The target is the bacterial protein ElaA.

Target sequence: MKWKDLHHSELSTSDLYQLLALRNQVFIVEQQCVYQDIDGADLLGNNRHLLGFIDGELAAYSRLLVPEDQQQPLSIGRVIVAPFARGRQLGHQLLKQTLLVCSLHYPERSLYLSAQSHLQGFYAAQGFVVCTEPYSEDGIEHIGMELQVAKQ

Starting minibinder sequence: NSEEALAAFHALQRLYLAAANEYGEGHPLVLRIIEALKEVARAQPDPSRKAWHVRYIGIALGLDPDALDLDQ

Predicted structure:
Amino acid sequence: MKWKDLHHSELSTSDLYQLLALRNQVFIVEQQCVYQDIDGADLLGNNRHLLGFIDGELAAYSRLLVPEDQQQPLSIGRVIVAPFARGRQLGHQLLKQTLLVCSLHYPERSLYLSAQSHLQGFYAAQGFVVCTEPYSEDGIEHIGMELQVAKQ
Amino acid sequence: NSEEALAAFHALQRLYLAAANEYGEGHPLVLRIIEALKEVARAQPDPSRKAWHVRYIGIALGLDPDALDLDQ
Repeated sequence: MKWKDLHHSELSTSDLYQLLALRNQVFIVEQQCVYQDIDGADLLGNNRHLLGFIDGELAAYSRLLVPEDQQQPLSIGRVIVAPFARGRQLGHQLLKQTLLVCSLHYPERSLYLSAQSHLQGFYAAQGFVVCTEPYSEDGIEHIGMELQVAKQ
Repeated sequence: NSEEALAAFHALQRLYLAAANEYGEGHPLVLRIIEALKEVARAQPDPSRKAWHVRYIGIALGLDPDALDLDQ
């Protein structure tokens, strides 16, 4: 796996097209979930994109939202392992790499994600802890999970 | 002091990610960088920052971050 850890301003047109195509393929086409995936956050502020390639093909992706308010946690979202790359434990590699990248750029900031409730165990194994009540998002039950970086 | 240890740790994080991406996680250079990260974590005098260093190393090694023992 070869990783590209990119500030949104470092995205080539090709990288941007590939990550949006993957999000469309998985979230809209495969999962049949009708929502506005291109939500206006991809090219703003200090937001980052993590792209993982196998033999030049985009195999894994996550988006890191970086709030201007430093007291707010970083938000990890759009977590994908491409269909061709599934069954290789790449979800764990993707989350590991995402955590390492977050720690590199924002060493003292907590992390947040909105998990589908049935995936709680996956994120909990990586140290995330439930921090909200269950709620519905796009018709699927979700739960907020946070990874604390420092006790202060 | 704590700030020097933090700066050293951060520099090694950059080297680790670059080396792991270029050579792979099992490469001898990457493993040596992991050992250097452990040495800096051991030397960190601030308990909160030391705990954070240990957590990072545990993630890099694919271990439970809370189970990592610096003496190993």

All structures and outcomes described here are computed predictions, and none has been measured in an experiment.

## Round 1: Glu25 and Tyr56

The starting design, which is the first parent sequence, receives lysine in place of Glu25 and valine in place of Tyr56. Glu25, in a loop, forms a salt bridge with the target's Lys96, while Tyr56, on helix 3, rests against the target's Leu100 and Ser103.

The pair is strongly disfavored by the calculation and is dropped. No reliable binding arrangement emerges. Lysine may repel Lys96, and valine may be too short to cover Leu100, but the two effects cannot be separated.

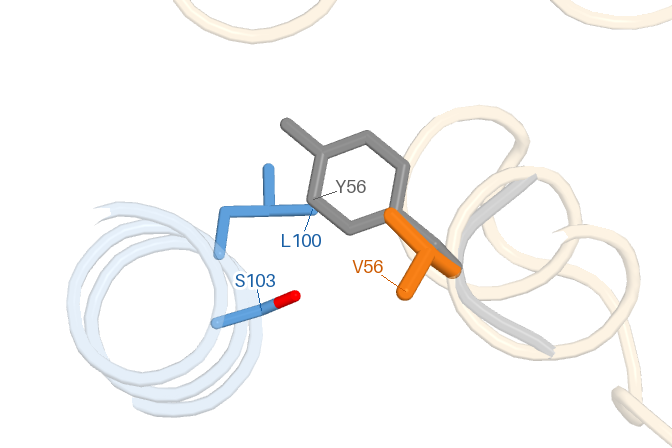
Valine (orange) in place of Tyr56 (gray), laid onto the parent's pose, with target residues Leu100 and Ser103 (blue). Here and below, any dashes link polar atoms that lie close in one sampled model; the discussion ignores those that don't recur across predictions.

## Round 2: Gln13 and Ala60

This round puts glutamate in place of Gln13 on helix 1 and phenylalanine in place of Ala60 on helix 3. Gln13 hydrogen-bonds to the target's Ser103, and the backbone of Ala60 to the target's Lys96.

The variant is predicted to bind far more weakly, so the parent sequence stands. Its position on the target becomes uncertain. A bulky ring might crowd Lys96, or a new charge might be costly to bury near Ser103.

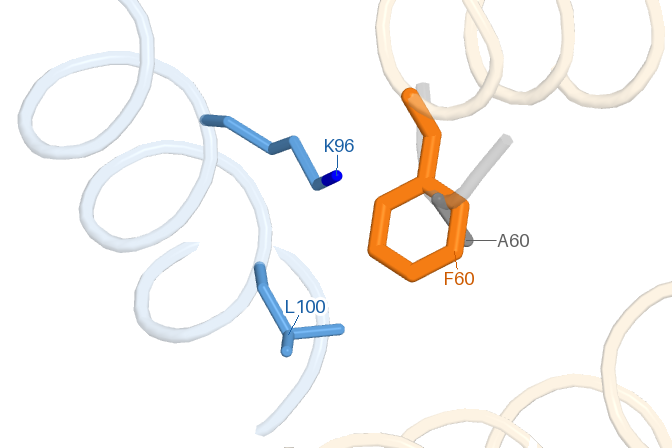
Phenylalanine in place of Ala60, with target residues Lys96 and Leu100.

## Round 3: Trp52

Helix 3 receives asparagine in place of Trp52, which lies against the target's Pro107 and hydrogen-bonds to its backbone.

The modelled interaction gets much stronger, and this variant becomes the parent sequence. Asn52 touches the target's Ala150 and hydrogen-bonds to its backbone, and the binder's Ser48 now reaches Ala150 too. The smaller polar side chain probably lets this end of helix 3 settle against the target's C-terminal tail.

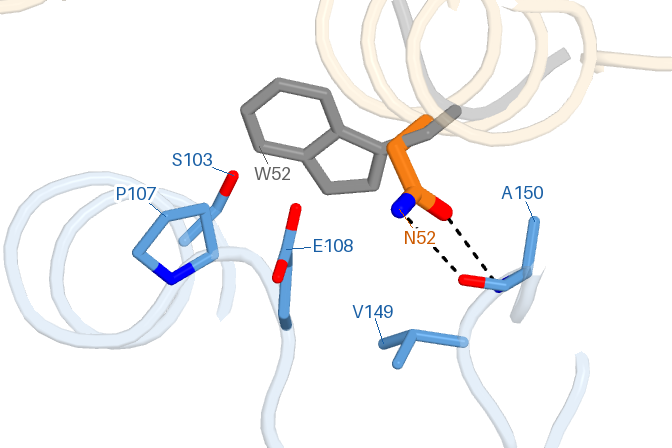
Asparagine in place of Trp52, with target residues including Pro107, Val149 and Ala150.

## Round 4: Arg49 and Tyr56

Helix 3 takes asparagine in place of Arg49 and arginine in place of Tyr56. Arg49 makes a salt bridge with the target's Glu108, and Tyr56 covers the target's Leu100 and Ser103.

A much weaker binder is expected, and neither replacement is kept. The variant cannot be placed on the target with confidence. As in round 1, position 56 loses its ring, which suggests that Leu100 needs a broad nonpolar partner, although removing the salt bridge may also contribute.

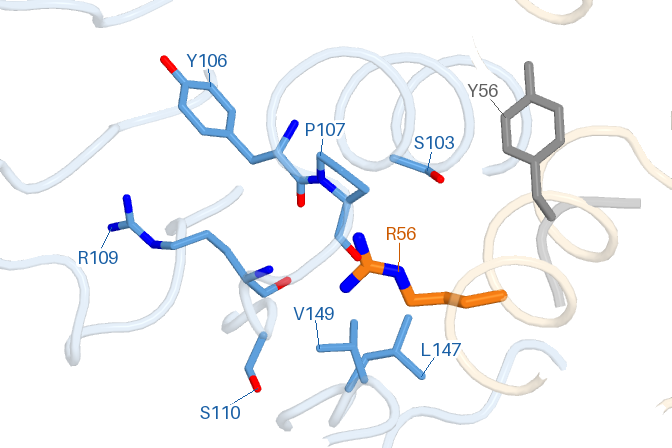
Arginine in place of Tyr56, laid onto the parent's pose, with target residues including Ser103, Pro107 and Arg109.

## Round 5: Valine at position 17

The replacement is valine in place of Leu17, a helix 1 residue nestled against the target's Leu100 and Leu104.

Predicted binding is weaker, so leucine stays. Val17 has no lasting contact with the target. The binder's His10 also lets go of Leu104, and its Asn21 moves its packing from the target's Trp3 to Lys2. Valine is hydrophobic but one carbon shorter and less suited to a helix, and it probably cannot reach the leucine pair.

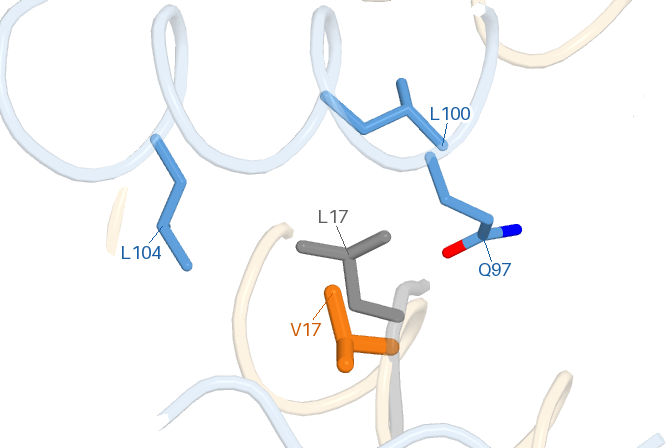
Valine in place of Leu17, with target residues Gln97, Leu100 and Leu104.

## Round 6: Lysine at position 17

Next comes lysine in place of Leu17, again changing the partner of the target's Leu100 and Leu104.

The calculation heavily disfavors this variant, and it is discarded. No dependable pose is found. Lysine has the length that valine lacks, but it brings a charge to a nonpolar patch. Together, the two rounds suggest that position 17 needs both reach and hydrophobicity.

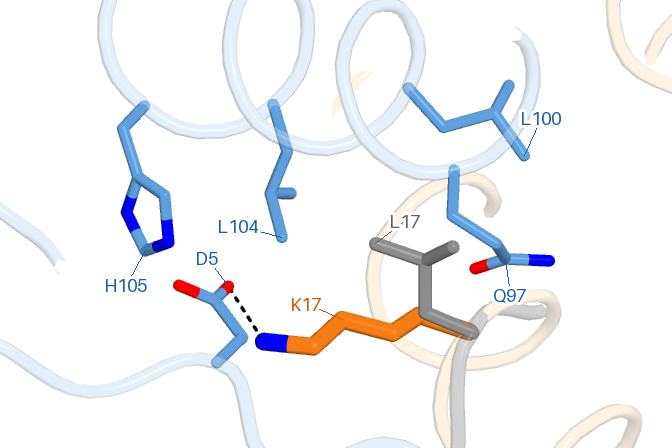
Lysine in place of Leu17, with target residues including Gln97, Leu100 and Leu104.

## Round 7: Tyr56

Phenylalanine in place of Tyr56 removes just the hydroxyl from the ring that meets the target's Leu100 and Ser103.

This design is predicted to bind more tightly and becomes the parent sequence. Phe56 stays on Leu100 while the binder shifts. Its Asn21 gains packing against the target's Lys2 and its Arg55 against the target's Val149, while its Arg49 gives up the salt bridge to Glu108. A wholly nonpolar ring may sit more comfortably here, though the benefit could also come through the shift.

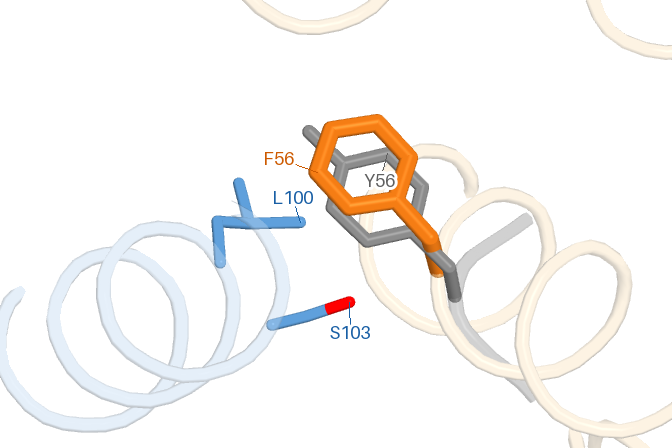
Phenylalanine in place of Tyr56, with target residues Leu100 and Ser103.

## Round 8: Arg32

On helix 2, glutamate goes in place of Arg32, which has no persistent contact with the target.

The modelled interaction is essentially unchanged, and the parent sequence is retained. Glu32 finds no partner on the target either, so the charge reversal is probably too distant to matter.

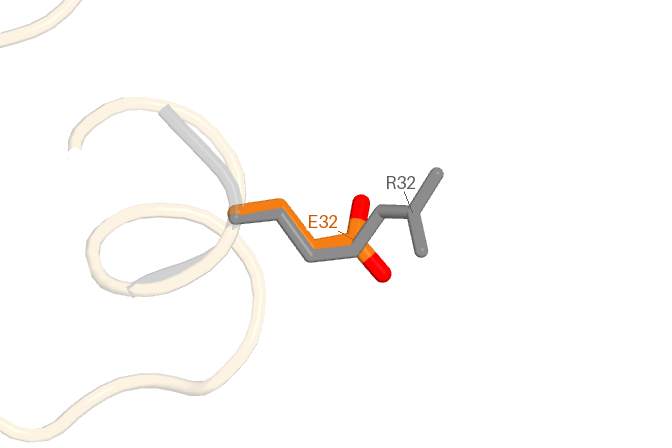
Glutamate in place of Arg32, with no target residue near enough to show.

## Round 9: Arg49

The binder receives aspartate in place of Arg49, which in the current parent only grazes the target's Glu108 and Gln152.

The modelled interaction gets weaker, and arginine is kept. Asp49 puts a negative charge near Glu108, and the binder's Asp46 loses its hydrogen bond to Gln152. Repulsion is the likely cause: a position that makes little contact can still do harm through its charge.

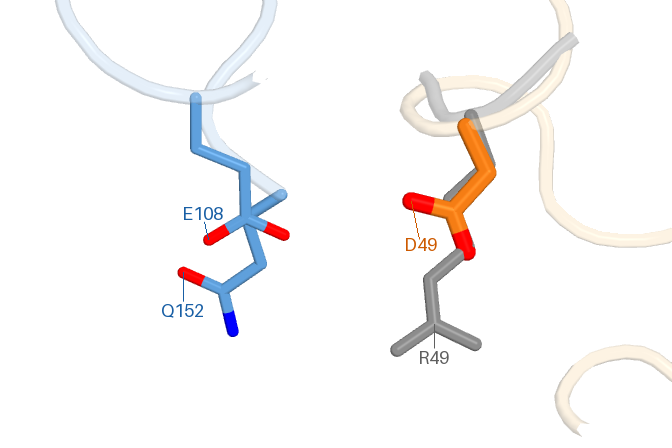
Aspartate in place of Arg49, with target residues Glu108 and Gln152.

## Round 10: His10 and Ser48

This round combines glutamate in place of His10 on helix 1 with valine in place of Ser48 on helix 3. His10 leans on the target's Leu104, and Ser48 on the target's Ala150.

The pair is favored by the calculation, and both replacements enter the parent sequence. Glu10 hardly reaches Leu104, whereas Val48 lies along the target's Ala150, Lys151 and Gln152. The binder repositions, bringing its Asn52 against the target's Pro107. Broader packing on the tail is a plausible explanation, but neither replacement is tested alone.

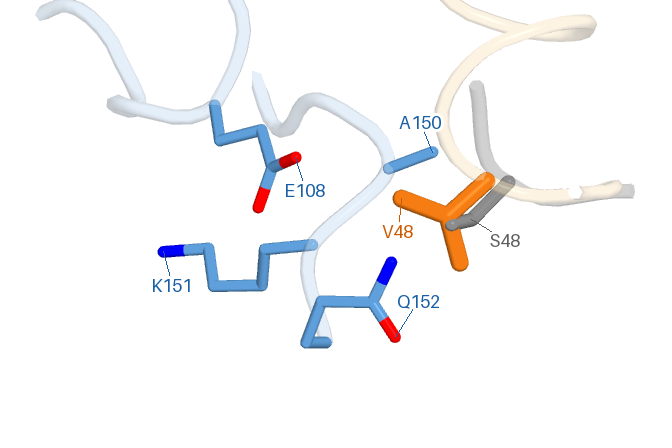
Valine in place of Ser48, with target residues Glu108, Ala150, Lys151 and Gln152.

## Round 11: Arg14 and Ile34

The variant has lysine in place of Arg14 and methionine in place of Ile34. Arg14, on helix 1, contacts the target's Leu104, while Ile34, on helix 2, has no regular target partner.

Predicted binding stays about level, and neither is adopted. Lys14 keeps the contact with Leu104, and Met34 remains outside the interface. The hydrocarbon stem of either basic residue can probably cover the leucine.

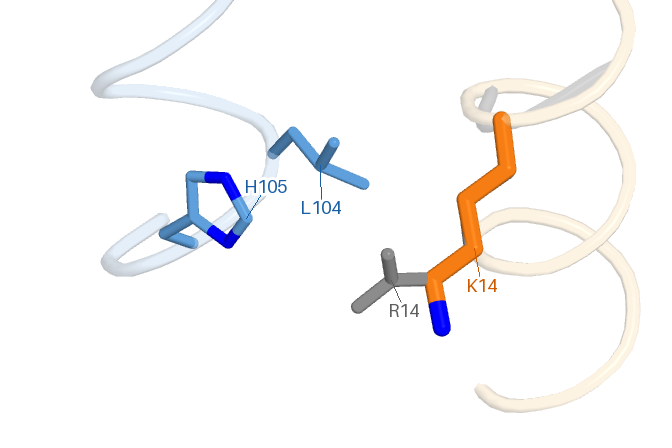
Lysine in place of Arg14, with target residues Leu104 and His105.

## Round 12: Asp46 and Leu61

Asparagine goes in place of Asp46, a loop residue hydrogen-bonded to the target's Gln152, and glutamate in place of Leu61, a helix 3 residue with no stable target contact.

The calculation shows no clear preference, so the parent sequence continues. Asn46 only brushes Gln152, and Glu61 does not engage the target. The binder's Leu63 now meets the target's Lys96 and Gln126, and its Pro65 meets the target's His92, yet these added contacts bring no net gain.

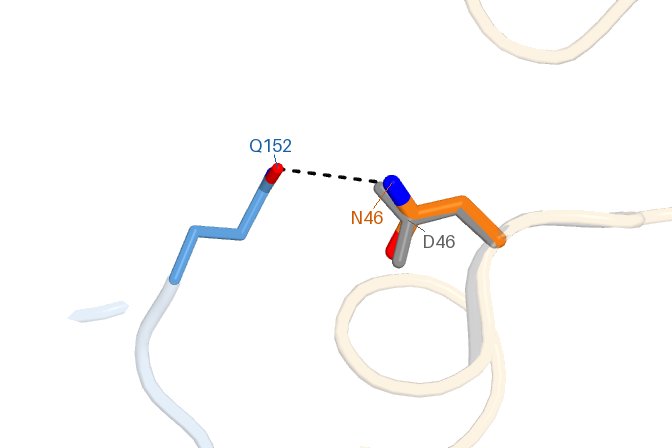
Asparagine in place of Asp46, with target residue Gln152.

## Round 13: Asp46

Asparagine in place of Asp46 is now tried alone, at the position that hydrogen-bonds to the target's Gln152.

Expected affinity is much the same, and aspartate remains. Asn46 again makes only glancing contact, which suggests that this hydrogen bond to the target's last residue contributes little.

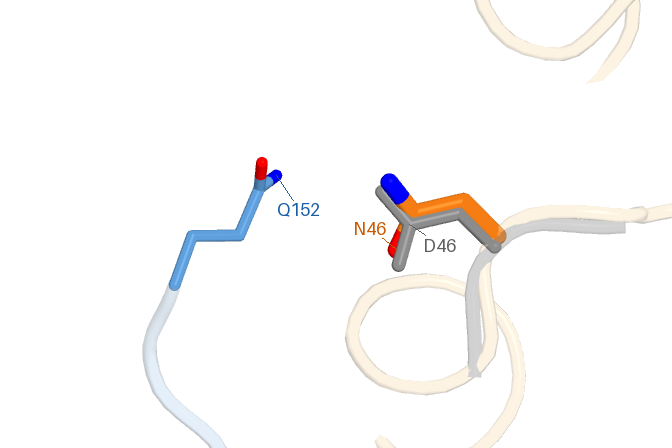
Asparagine in place of Asp46, shown beside the target's Gln152.

## Round 14: Leu68

In the binder's C-terminal loop, valine goes in place of Leu68, which makes no sustained contact with the target.

The replacement is neutral in the calculation and is not carried forward. Val68 also stays clear of the target, so its smaller size presumably has little bearing on the interface.

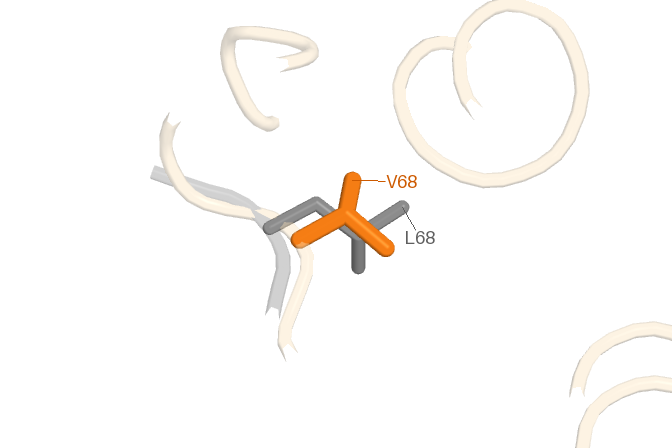
Valine in place of Leu68, with no target residue close enough to draw.

## Round 15: Arg49 beside Val48

Aspartate in place of Arg49 returns, now in a parent carrying Glu10 and Val48. Here the arginine just skims the target's Glu108.

The variant is expected to be a weaker binder and is set aside. Asp49 again sits near Glu108, this time with no contact lost elsewhere, which strengthens the case for repulsion between the two carboxylates.

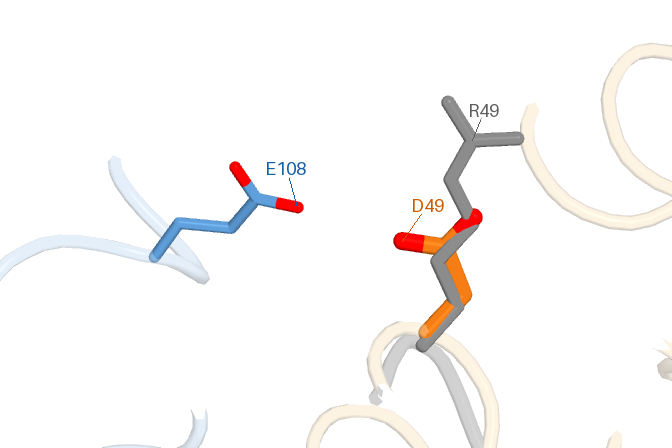
Aspartate in place of Arg49, with target residue Glu108.

## Round 16: Asp46 and Arg49

This round joins asparagine in place of Asp46 with aspartate in place of Arg49. In the parent, Asp46 hydrogen-bonds to the target's Gln152, and Arg49 lightly touches the target's Glu108.

The variant is predicted to bind about as well as the parent sequence, which is kept. Asp49 is still close to Glu108, but both it and Asn46 hydrogen-bond to Gln152. Removing the neighboring negative charge at position 46, perhaps helped by the extra bond, may offset the repulsion. The effects of single replacements need not add up.

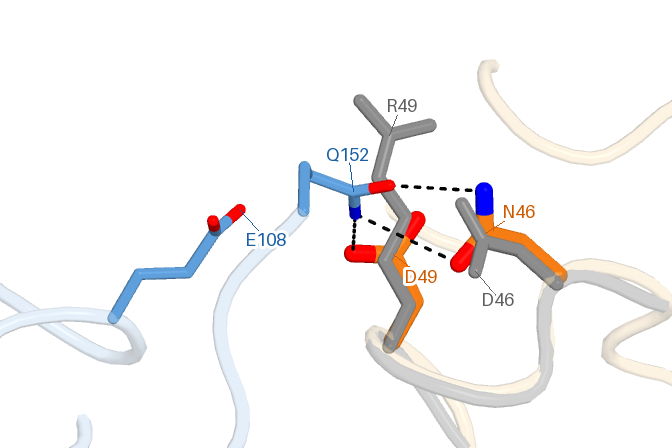
Aspartate in place of Arg49 and asparagine in place of Asp46, with target residues Glu108 and Gln152.

## Round 17: Leu37

Helix 2 receives methionine in place of Leu37, which has no consistent contact with the target.

Computed binding holds steady, and leucine is retained. Met37 does not engage the target either. The binder's Phe56 loses a contact with the target's Ser103 that it makes in the current parent, apparently at little cost.

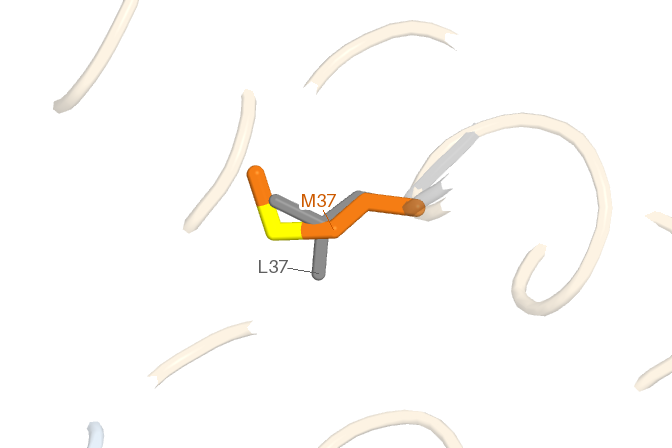
Methionine in place of Leu37, with no target residue within drawing range.

## Round 18: Ala67

The replacement is aspartate in place of Ala67, a binder loop residue without a steady partner on the target.

The calculation rates the two designs about equally, leaving the parent sequence as it is. Asp67 gains no target contact, and its charge is probably accommodated by water.

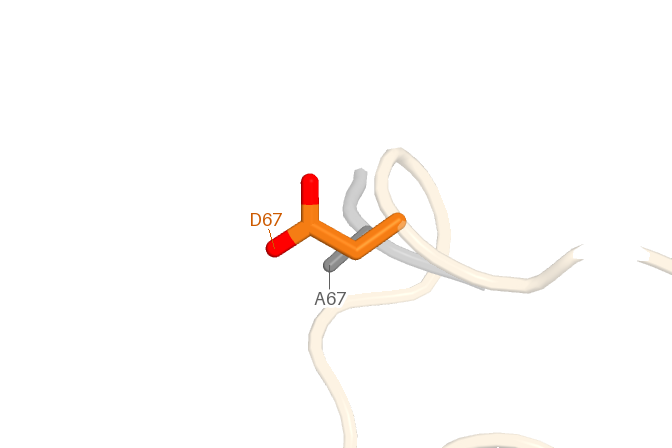
Aspartate in place of Ala67, with no target residue near enough to appear.

## Round 19: Glu39

Arginine in place of Glu39 reverses a charge on helix 2, at a position with no lasting target contact.

The modelled interaction is about as strong as before, and the replacement is not kept. Arg39 remains out of contact, consistent with helix 2 playing little direct part in the interface.

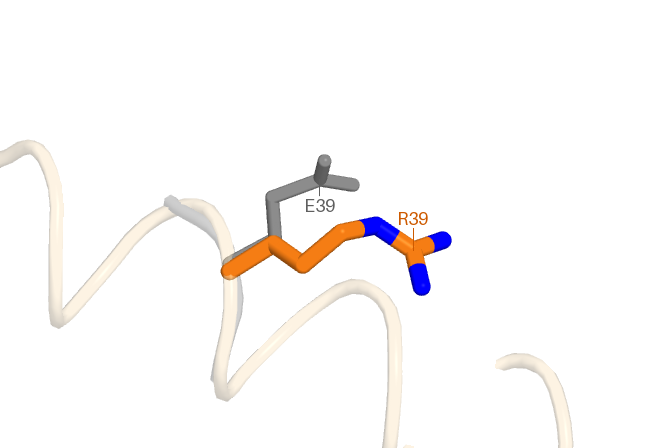
Arginine in place of Glu39, with no target residue close enough to show.

## The resulting design

The best design overall is the one from round 10, and it is predicted to bind far more tightly than the start, with a confidently modelled interface. It carries glutamate in place of His10, valine in place of Ser48, asparagine in place of Trp52 and phenylalanine in place of Tyr56.

Final sequence: NSEEALAAFEALQRLYLAAANEYGEGHPLVLRIIEALKEVARAQPDPVRKANHVRFIGIALGLDPDALDLDQ

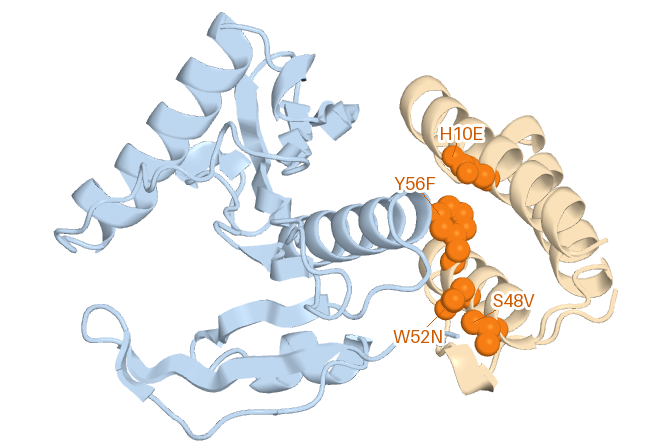
The whole final complex, with the target in pale blue, the binder in pale orange and the side chains that differ from the start as orange spheres.

The predictions favor a binder that covers the target's helical patch of Leu99, Leu100 and Leu104 with nonpolar groups. On the binder, this means leucine at position 17 and phenylalanine at 56, supported by Ile59, Gln13 and a long side chain such as arginine or lysine at 14. Polar contacts border the patch: the binder's Asn21 and Glu22 hold the target's N-terminal strand at Lys2 and Trp3, while its Glu25 and the backbone of its Ala60 engage the target's Lys96. None of these polar contacts is tested in isolation.

The predictions also favor compact side chains facing the target's Pro107 and C-terminal tail. Asparagine at binder position 52, which ends up hydrogen-bonded to the backbones of Pro107 and Ala150, gives the largest modelled gain. Valine at 48 lies along the tail, although its benefit is seen only together with Glu10.

What the predictions advise against is a shorter or charged residue at binder position 17, a bulky tryptophan at 52, and aspartate at 49 near the target's Glu108 while the binder's Asp46 is present. Losing the ring at 56, reversing the charge at 25, adding charge at 13 and adding bulk at 60 are also suspect, though each is disfavored only as part of a pair. The replacements tried on helix 2 and in the binder's C-terminal loop leave predicted binding about the same.